# Around Arg10: Designing a Minibinder Against a RelE/ParE-Family Toxin

The most distinctive residue of this site is Arg10 of the target, a positive charge beside a nonpolar patch that includes Leu14 and Leu17. The target is a type II toxin-antitoxin system RelE/ParE family toxin from *Methylocystis*, and the binder is a 90-residue minibinder. Everything here, structures and outcomes alike, was computed; nothing was measured in an assay.

Target sequence: MKIRVTRRARTDMLEILSFVAEKSPQGAARVAAAIEAGLSFLSENPRGGLRTDHPELYVKILPDCPYKIFYRFRTDAIEVVHIRHSARAPWPAS

Starting binder sequence: MTKEQLEELKDKAREILEGDEPEDLEKLKKEDPKKYKKYLKKLVKQVKKFIKLAKKYSSLDENSPGGAFYRLIKISLSANDDFNDEFLNN

In the starting design, the binder's helices 1 and 4 supplied most of the interface. Glu21 formed a salt bridge with the target's Arg10, Phe69 lay against Leu14 and Leu17, and Arg71 paired with Glu36. Each variant below was built on the running best, which at first was this design.

## The nonpolar face of helix 4

The first variant combined Arg14 to Leu, in helix 1, with Leu72 to Met, in helix 4. Arg14 had rested on the target's Leu14, and Leu72 on its Met13 and Leu17. In comparison to the running best, the binder carrying both mutations was predicted to show no real change in affinity, so neither was kept. Leu14 of the binder now touched the target's Thr11 and Leu14, while Met72 extended to Ala32 and Ile35. Swapping one flexible nonpolar side chain for another at position 72 probably altered little.

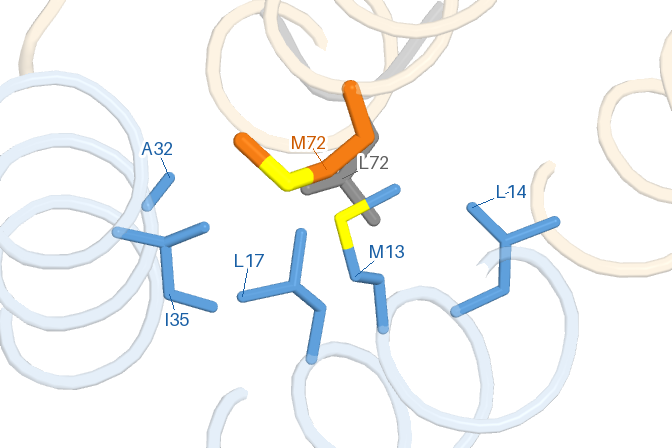
Close-up of Leu72 to Met, old side chain in gray and new one in orange, with the target's Met13, Leu14, Leu17, Ala32 and Ile35 in blue. Here and below, any dashes link polar atoms that lie close in one sampled model; the description keeps to bonds found in a majority of the models.

Next came Ala68 to Leu and Phe69 to Gln, neighbors in helix 4. Ala68 had touched the target's Ala28, and Phe69 its Leu14 and Leu17. With these mutations, the binder was predicted to grip the target worse, and the running best stood. Leu68 reached Ala28 and Ala29, but Gln69 kept only a marginal contact with Leu14. A polar side chain was likely a poor replacement for an aromatic ring against leucines, though the pair cannot be separated.

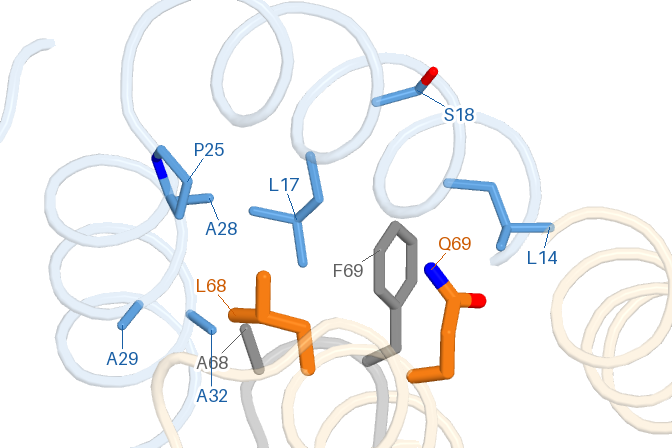
Close-up of Ala68 to Leu and Phe69 to Gln, with the target's Leu14, Leu17, Ser18, Pro25, Ala28, Ala29 and Ala32.

## The surroundings of Arg10

Leu17 to Tyr and Ser76 to Glu both changed residues that touched the target's Arg10; Ser76 also made a backbone hydrogen bond to it. If these two mutations were made, binding would probably be compromised, according to the prediction, and they were dropped. Yet Tyr17 added contacts with Met13 and Leu14, and Glu76 gained a salt bridge with Arg10 and a side-chain hydrogen bond to the backbone of Val5. The contacts do not explain the loss.

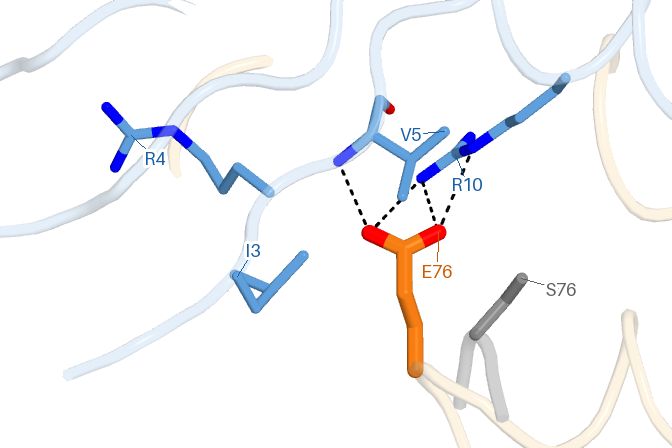
Close-up of Ser76 to Glu, the old binder laid onto the new pose, with the target's Ile3, Arg4, Val5 and Arg10.

Another variant carried Glu18 to Tyr, Glu26 to Asp and Ser64 to Lys. Glu18, at the end of helix 1, had bonded to the target's Arg7 through its backbone and to Thr11, which it also packed against. Glu26 sat near Asp76, a like charge, and Ser64 made only slight contact with Ala29. The predicted outcome for the three together was a loss of affinity, leaving the running best in place. Tyr18 kept its contacts with Thr11 but not the backbone bond to Arg7, which may have contributed. Asp26 had no lasting contact, and Lys64 was as peripheral as the serine.

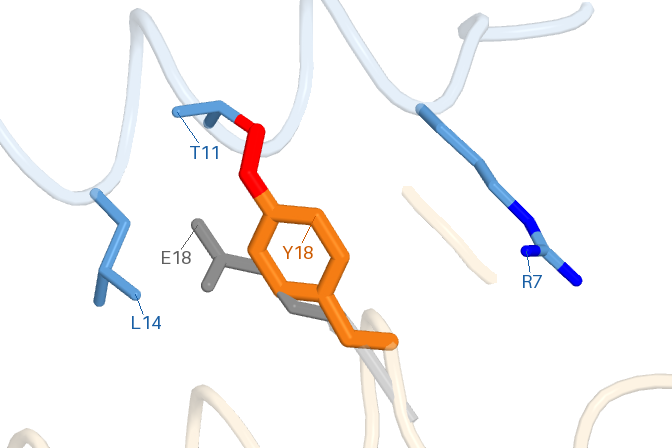
Close-up of Glu18 to Tyr, with the target's Arg7, Thr11 and Leu14.

Glu21 to Leu, Leu72 to Phe and Asp81 to Glu were then tried together. Glu21 had held a salt bridge with the target's Arg10, Leu72 had packed on Met13 and Leu17, and Asp81 had paired with Lys2. Were the binder to take on all three, the predicted result would be a loss of binding; none was adopted. Phe72 spread onto Ala32 and Ile35, but Leu21 only packed on Arg10 and Glu81 found no steady partner. Losing two salt bridges may have outweighed the broader nonpolar contact.

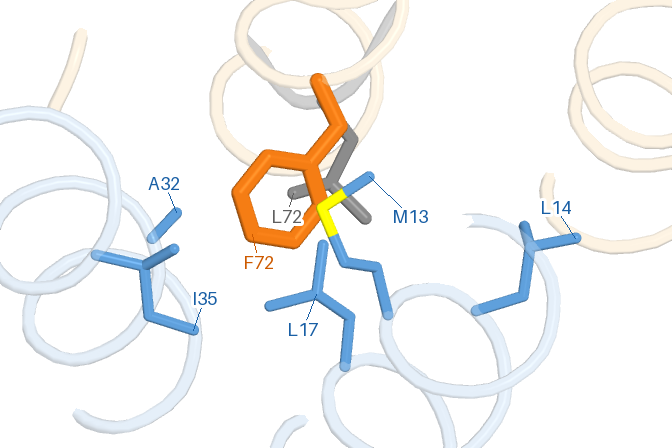
Close-up of Leu72 to Phe, with the target's Met13, Leu14, Leu17, Ala32 and Ile35.

## Position 18, position 71 and the target's Glu36

The following variant joined Glu18 to Leu, Pro65 to Val and Arg71 to Lys. Glu18 had its bonds to the target's Arg7 and Thr11, Pro65 touched Pro25, and Arg71 packed on Ala32, Ala33 and Glu36 while forming a salt bridge with Glu36. In comparison to the running best, the binder carrying these mutations showed a predicted gain in affinity, and all three were carried forward. Leu18 kept the backbone bond to Arg7 and packed on Arg7, Thr11 and Leu14; Val65 added Ala21; Lys71 preserved every contact of the arginine. Extra nonpolar contact probably helped, but no single mutation can be credited.

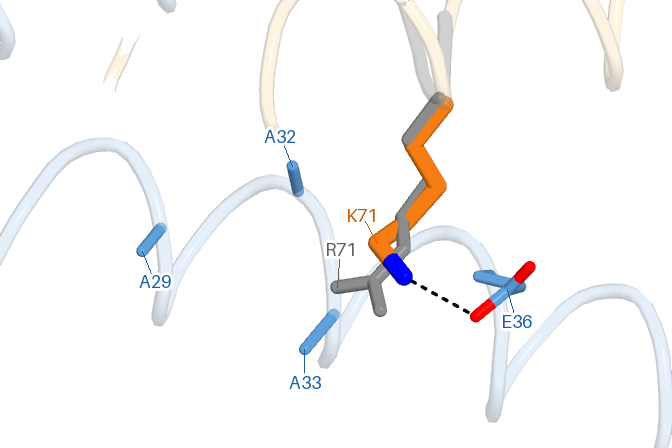
Close-up of Arg71 to Lys, with the target's Ala29, Ala32, Ala33 and Glu36.

On this new running best, Ala68 to Leu returned, now with Asp81 to Ser. Ala68 touched the target's Leu17 and Ala28, and Asp81 held its salt bridge with Lys2. With this pair, the binder was predicted to grip the target far worse, and both were discarded. Leu68 contacted Ala28 and Ala29, while the binder's Leu6 and Val65 lost Ala21, and Ser81 had no steady contact. The larger side chain may have disturbed its neighbors, but the lost charge pair is an equally open explanation.

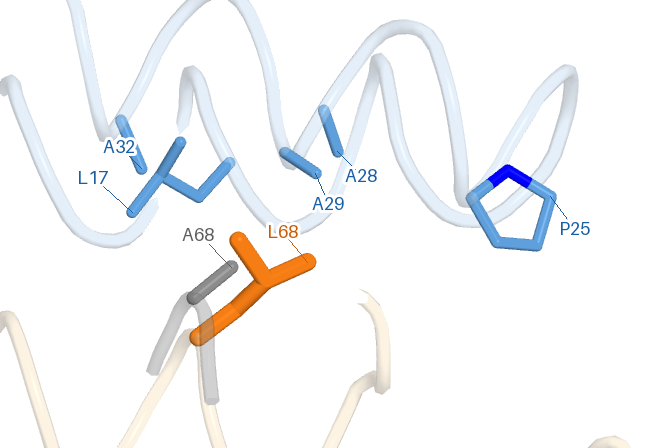
Close-up of Ala68 to Leu, with the target's Leu17, Pro25, Ala28, Ala29 and Ala32.

Leu18 to Gln was paired with Lys71 to Pro. Leu18 had packed on the target's Arg7, Thr11 and Leu14, and Lys71 had its salt bridge with Glu36. If both mutations were made, binding would probably be severely compromised, by the prediction, so neither entered the running best. Gln18 kept the backbone bond to Arg7, hydrogen-bonded to Thr11 and still met Leu14. Pro71 scarcely reached Glu36, although the binder's Lys74 formed a salt bridge there instead. Proline tends to disrupt a helix, a likely contributor.

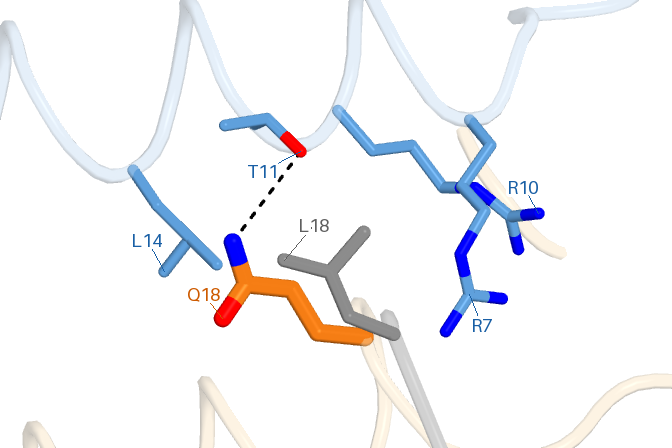
Close-up of Leu18 to Gln, with the target's Arg7, Arg10, Thr11 and Leu14.

## Phe69 and the ends of helix 1

Phe69 to Glu and Ser76 to Glu altered helix 4 at two points: Phe69 lay on the target's Leu14 and Leu17, and Ser76 contacted Arg10. The predicted outcome was a large loss of affinity, and the running best was unchanged. The variant had no reliable predicted pose, so its new contacts cannot be read. An acidic group in place of Phe69 was probably ill suited to the leucines.

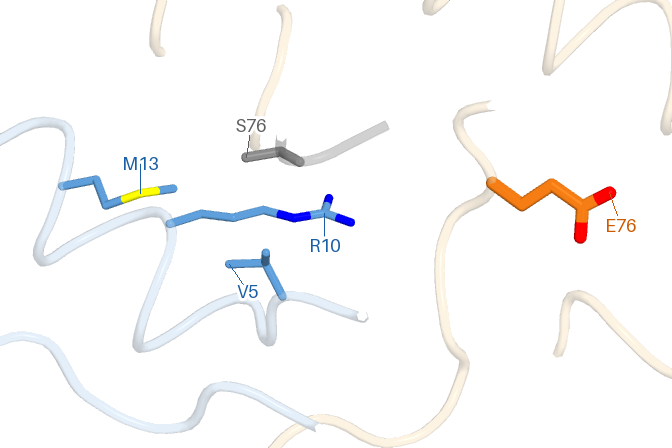
Close-up of Ser76 to Glu, the variant laid onto the earlier design's pose, with the target's Val5, Arg10 and Met13.

Phe69 to Tyr came with Gln5 to Glu, a helix 1 position with no steady target contact before or after. Phe69 again started against the target's Leu14 and Leu17. Were the binder to take on both, the predicted result would be essentially no change in binding; they were not retained. Tyr69 kept both leucine contacts, and its side chain hydrogen-bonded to the backbone of Ser18. Keeping the aromatic ring likely preserved what mattered here.

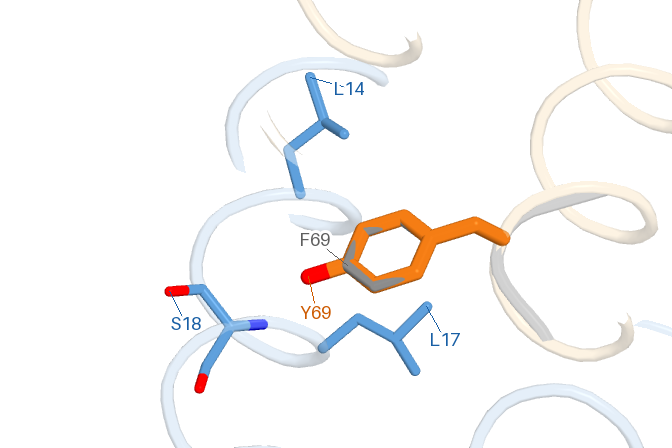
Close-up of Phe69 to Tyr, with the target's Leu14, Leu17 and Ser18.

Glu21 to Lys was combined with a second test of Lys71 to Pro. Glu21 had its salt bridge with the target's Arg10, and Lys71 its salt bridge with Glu36. In comparison to the running best, the binder carrying this pair showed a large predicted loss of affinity, and both were rejected. Lys21 placed a like charge near Arg10, and Pro71 barely met Glu36 even though Lys74 paired with it. Repulsion at Arg10 was a probable cost, inseparable from that of the proline.

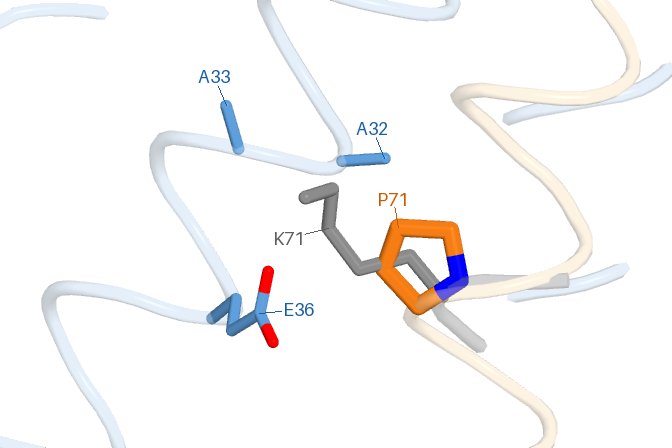
Close-up of Lys71 to Pro, with the target's Ala32, Ala33 and Glu36.

Arg14 to Trp, Leu18 to Trp and Gly19 to Gln remodeled the end of helix 1 and the loop after it. Arg14 had touched the target's Leu14; Leu18 had packed on Arg7, Thr11 and Leu14 with its backbone bonded to Arg7; Gly19 had only grazed Arg7. With all three, the binder was predicted to grip the target about the same, and the running best was kept. Trp14 met Thr11 and Leu14, Trp18 kept only Arg7, and Gln19 had no steady contact. A new backbone bond from the binder's Glu21 to Arg7 may have compensated for the one lost at position 18.

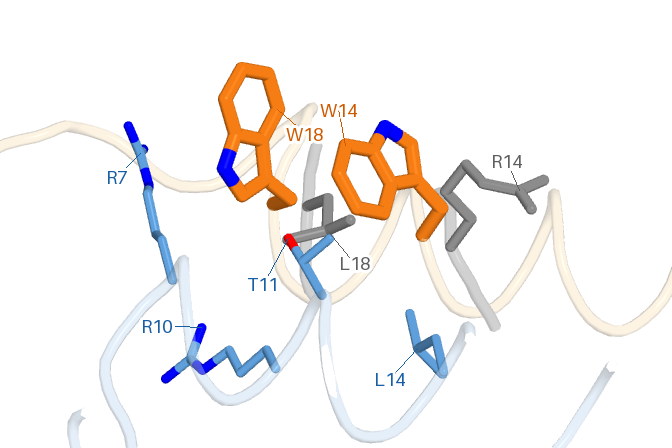
Close-up of Leu18 to Trp and Arg14 to Trp, with the target's Arg7, Arg10, Thr11 and Leu14.

## Position 72 and the edge near Lys2

Leu72 to Ile was made with Ser59 to Gly. Leu72 packed on the target's Met13, Leu17 and Ala32; Ser59, in a loop, had no steady target contact. If both mutations were made, binding would probably be improved, the prediction said, and both joined the running best. Ile72 held Met13 and Leu17 but released Ala32, while the binder's Ile75 picked up Leu39. Gly59 still touched nothing steadily. These modest shifts do not clearly explain the gain, nor do they show which mutation produced it.

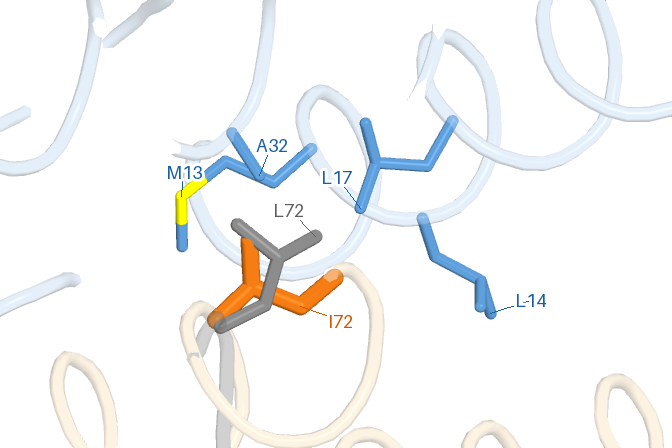
Close-up of Leu72 to Ile, with the target's Met13, Leu14, Leu17 and Ala32.

Ser78 to Ala and Ala79 to Ser sat near the end of helix 4. Ser78 had no steady contact, and Ala79 made a backbone hydrogen bond to the target's Lys2. The predicted outcome was no appreciable change in affinity, so the running best remained. Ala78 was equally uninvolved, and Ser79 kept the bond to Lys2, as might be expected of an interaction made by the backbone.

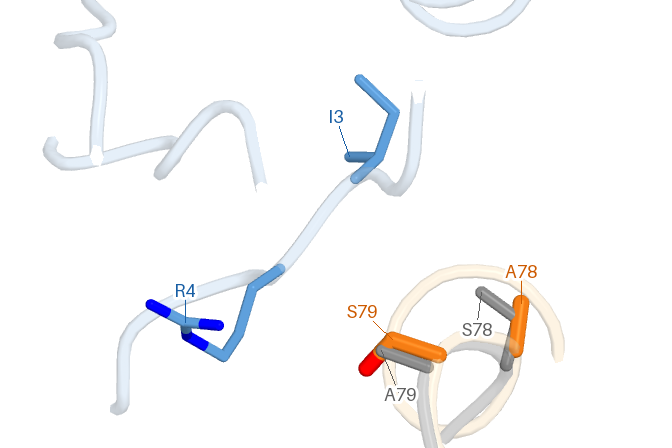
Close-up of Ala79 to Ser and Ser78 to Ala, with the target's Ile3 and Arg4.

## Helix 1 and helix 4 together

Leu6 to Val, Arg14 to Gln and Phe69 to Asp spanned both helices. Leu6 packed on the target's Ala21 and Glu22, Arg14 on Leu14, and Phe69 on Leu14 and Leu17. Were the binder to take on all three, the predicted result would be a large loss of binding; none was kept. Val6 had no steady contact, Gln14 still met Leu14, and Asp69 only brushed Leu17. A charged group at position 69 was probably a poor match for the leucines, but the shortened side chain at position 6 may also have mattered.

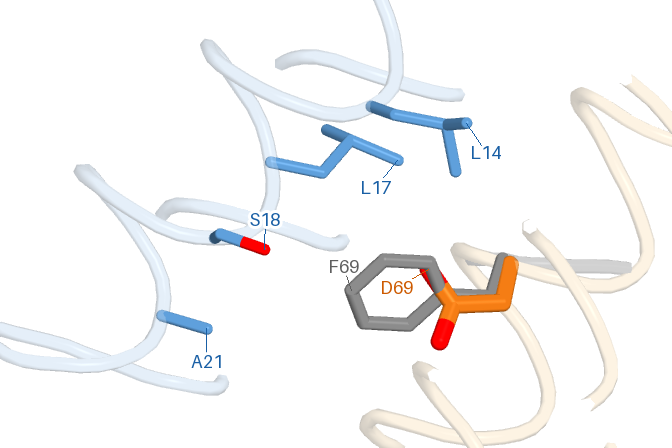
Close-up of Phe69 to Asp, with the target's Leu14, Leu17, Ser18 and Ala21.

Lys10 to Arg, Ile72 to Val and Ala79 to Leu followed. Lys10 had packed on the target's Ser18 and paired with Glu22, Ile72 had met Met13 and Leu17, and Ala79 had its backbone bond to Lys2. In comparison to the running best, the binder carrying these mutations showed no notable predicted change in affinity, and it was not adopted. Arg10 of the binder made only faint contact with Leu14 and Ser18, Val72 kept both of its partners, and Leu79 had no steady contact. The binder's Lys3 now paired with Glu22, perhaps offsetting the charge contact lost at position 10.

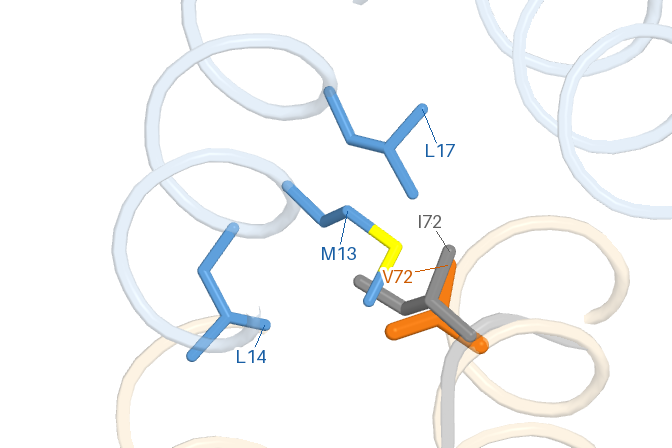
Close-up of Ile72 to Val, with the target's Met13, Leu14 and Leu17.

Leu17 to Trp, Glu21 to Ala and Val65 to Trp were introduced together. Leu17 packed on the target's Arg10 and Leu14, with a backbone bond to Arg10; Glu21 had its salt bridge with Arg10; Val65 touched Ala21 and Pro25. With these mutations, the binder was predicted to grip the target far worse, and the running best held. Trp17 kept Arg10 and gained Met13 but lost Leu14, Ala21 scarcely reached Arg7, and Trp65 retained only the target's Ala21. Removing the negative charge opposite Arg10 likely contributed, alongside the two bulky replacements.

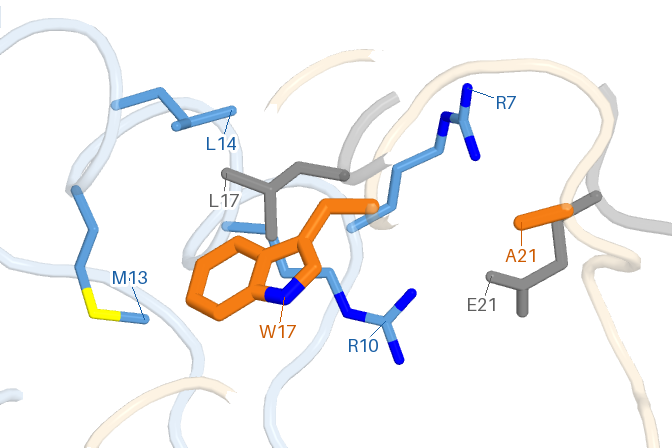
Close-up of Leu17 to Trp and Glu21 to Ala, with the target's Arg7, Arg10, Met13 and Leu14.

Phe69 to Leu was joined by Ser76 to Asp. Phe69 lay against the target's Leu14 and Leu17, and Ser76 against Arg10. If both were made, binding would probably be compromised, by the prediction, and neither was carried forward. Leu69 kept Leu17 but lost Leu14. Asp76 gained a salt bridge with Arg10, while the binder's Asp81 lost its own with Lys2. The smaller, nonaromatic side chain at position 69 may have filled the site less well, though position 76 changed too.

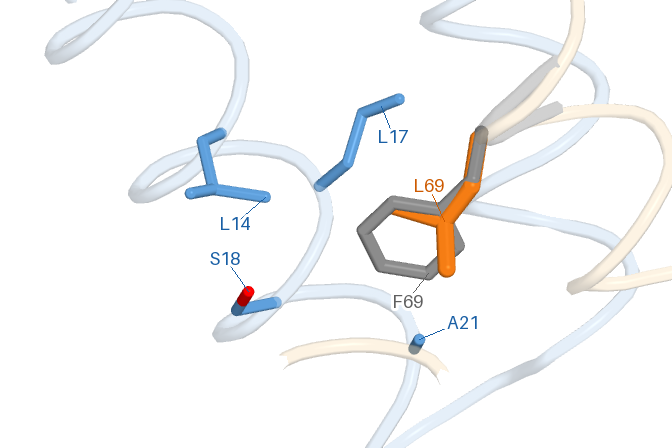
Close-up of Phe69 to Leu, with the target's Leu14, Leu17, Ser18 and Ala21.

## The resulting complex

The overall best was therefore the starting design with Glu18 to Leu, Ser59 to Gly, Pro65 to Val, Arg71 to Lys and Leu72 to Ile. It was predicted to bind better than the start, with a confident modeled interface.

Best binder sequence: MTKEQLEELKDKAREILLGDEPEDLEKLKKEDPKKYKKYLKKLVKQVKKFIKLAKKYSGLDENSVGGAFYKIIKISLSANDDFNDEFLNN

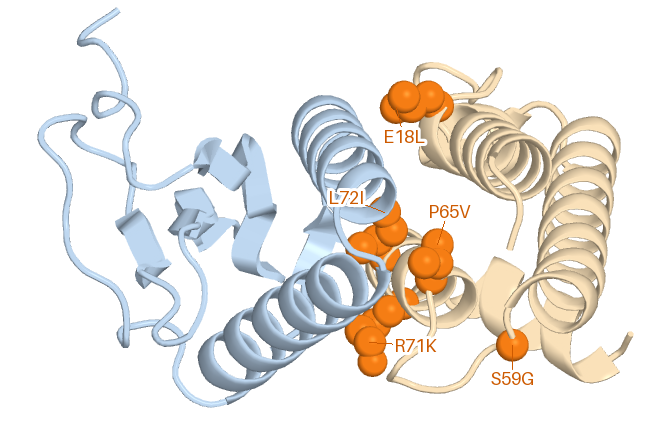
The whole final complex, with the target in pale blue, the binder in pale orange and the side chains that differ from the start as orange spheres.

## What this target wants from a binder

The predictions favored an aromatic side chain at position 69, against the target's Leu14 and Leu17. Tyrosine was tolerated there, whereas glutamine, leucine and the acids all appeared in weaker variants, each with another mutation. Position 72 suited medium-sized nonpolar residues, with isoleucine in the best design. Position 68 is best left small: leucine lost ground both times, though never alone.

Near Arg10, the predictions favored keeping Glu21 and Leu17. Every replacement of either fell in a weaker combination. An added acid at position 76 is not a reliable bonus, since glutamate and aspartate there never accompanied a gain, even when they paired with Arg10. Leucine at position 18 served well beside Arg7, Thr11 and Leu14.

Position 71 called for a long, positively charged side chain facing Glu36, and proline there is best avoided. Asp81 is worth keeping opposite Lys2. Positions 14 and 79 looked more forgiving. Because most mutations were tested in company, these are preferences to test one at a time, not settled rules.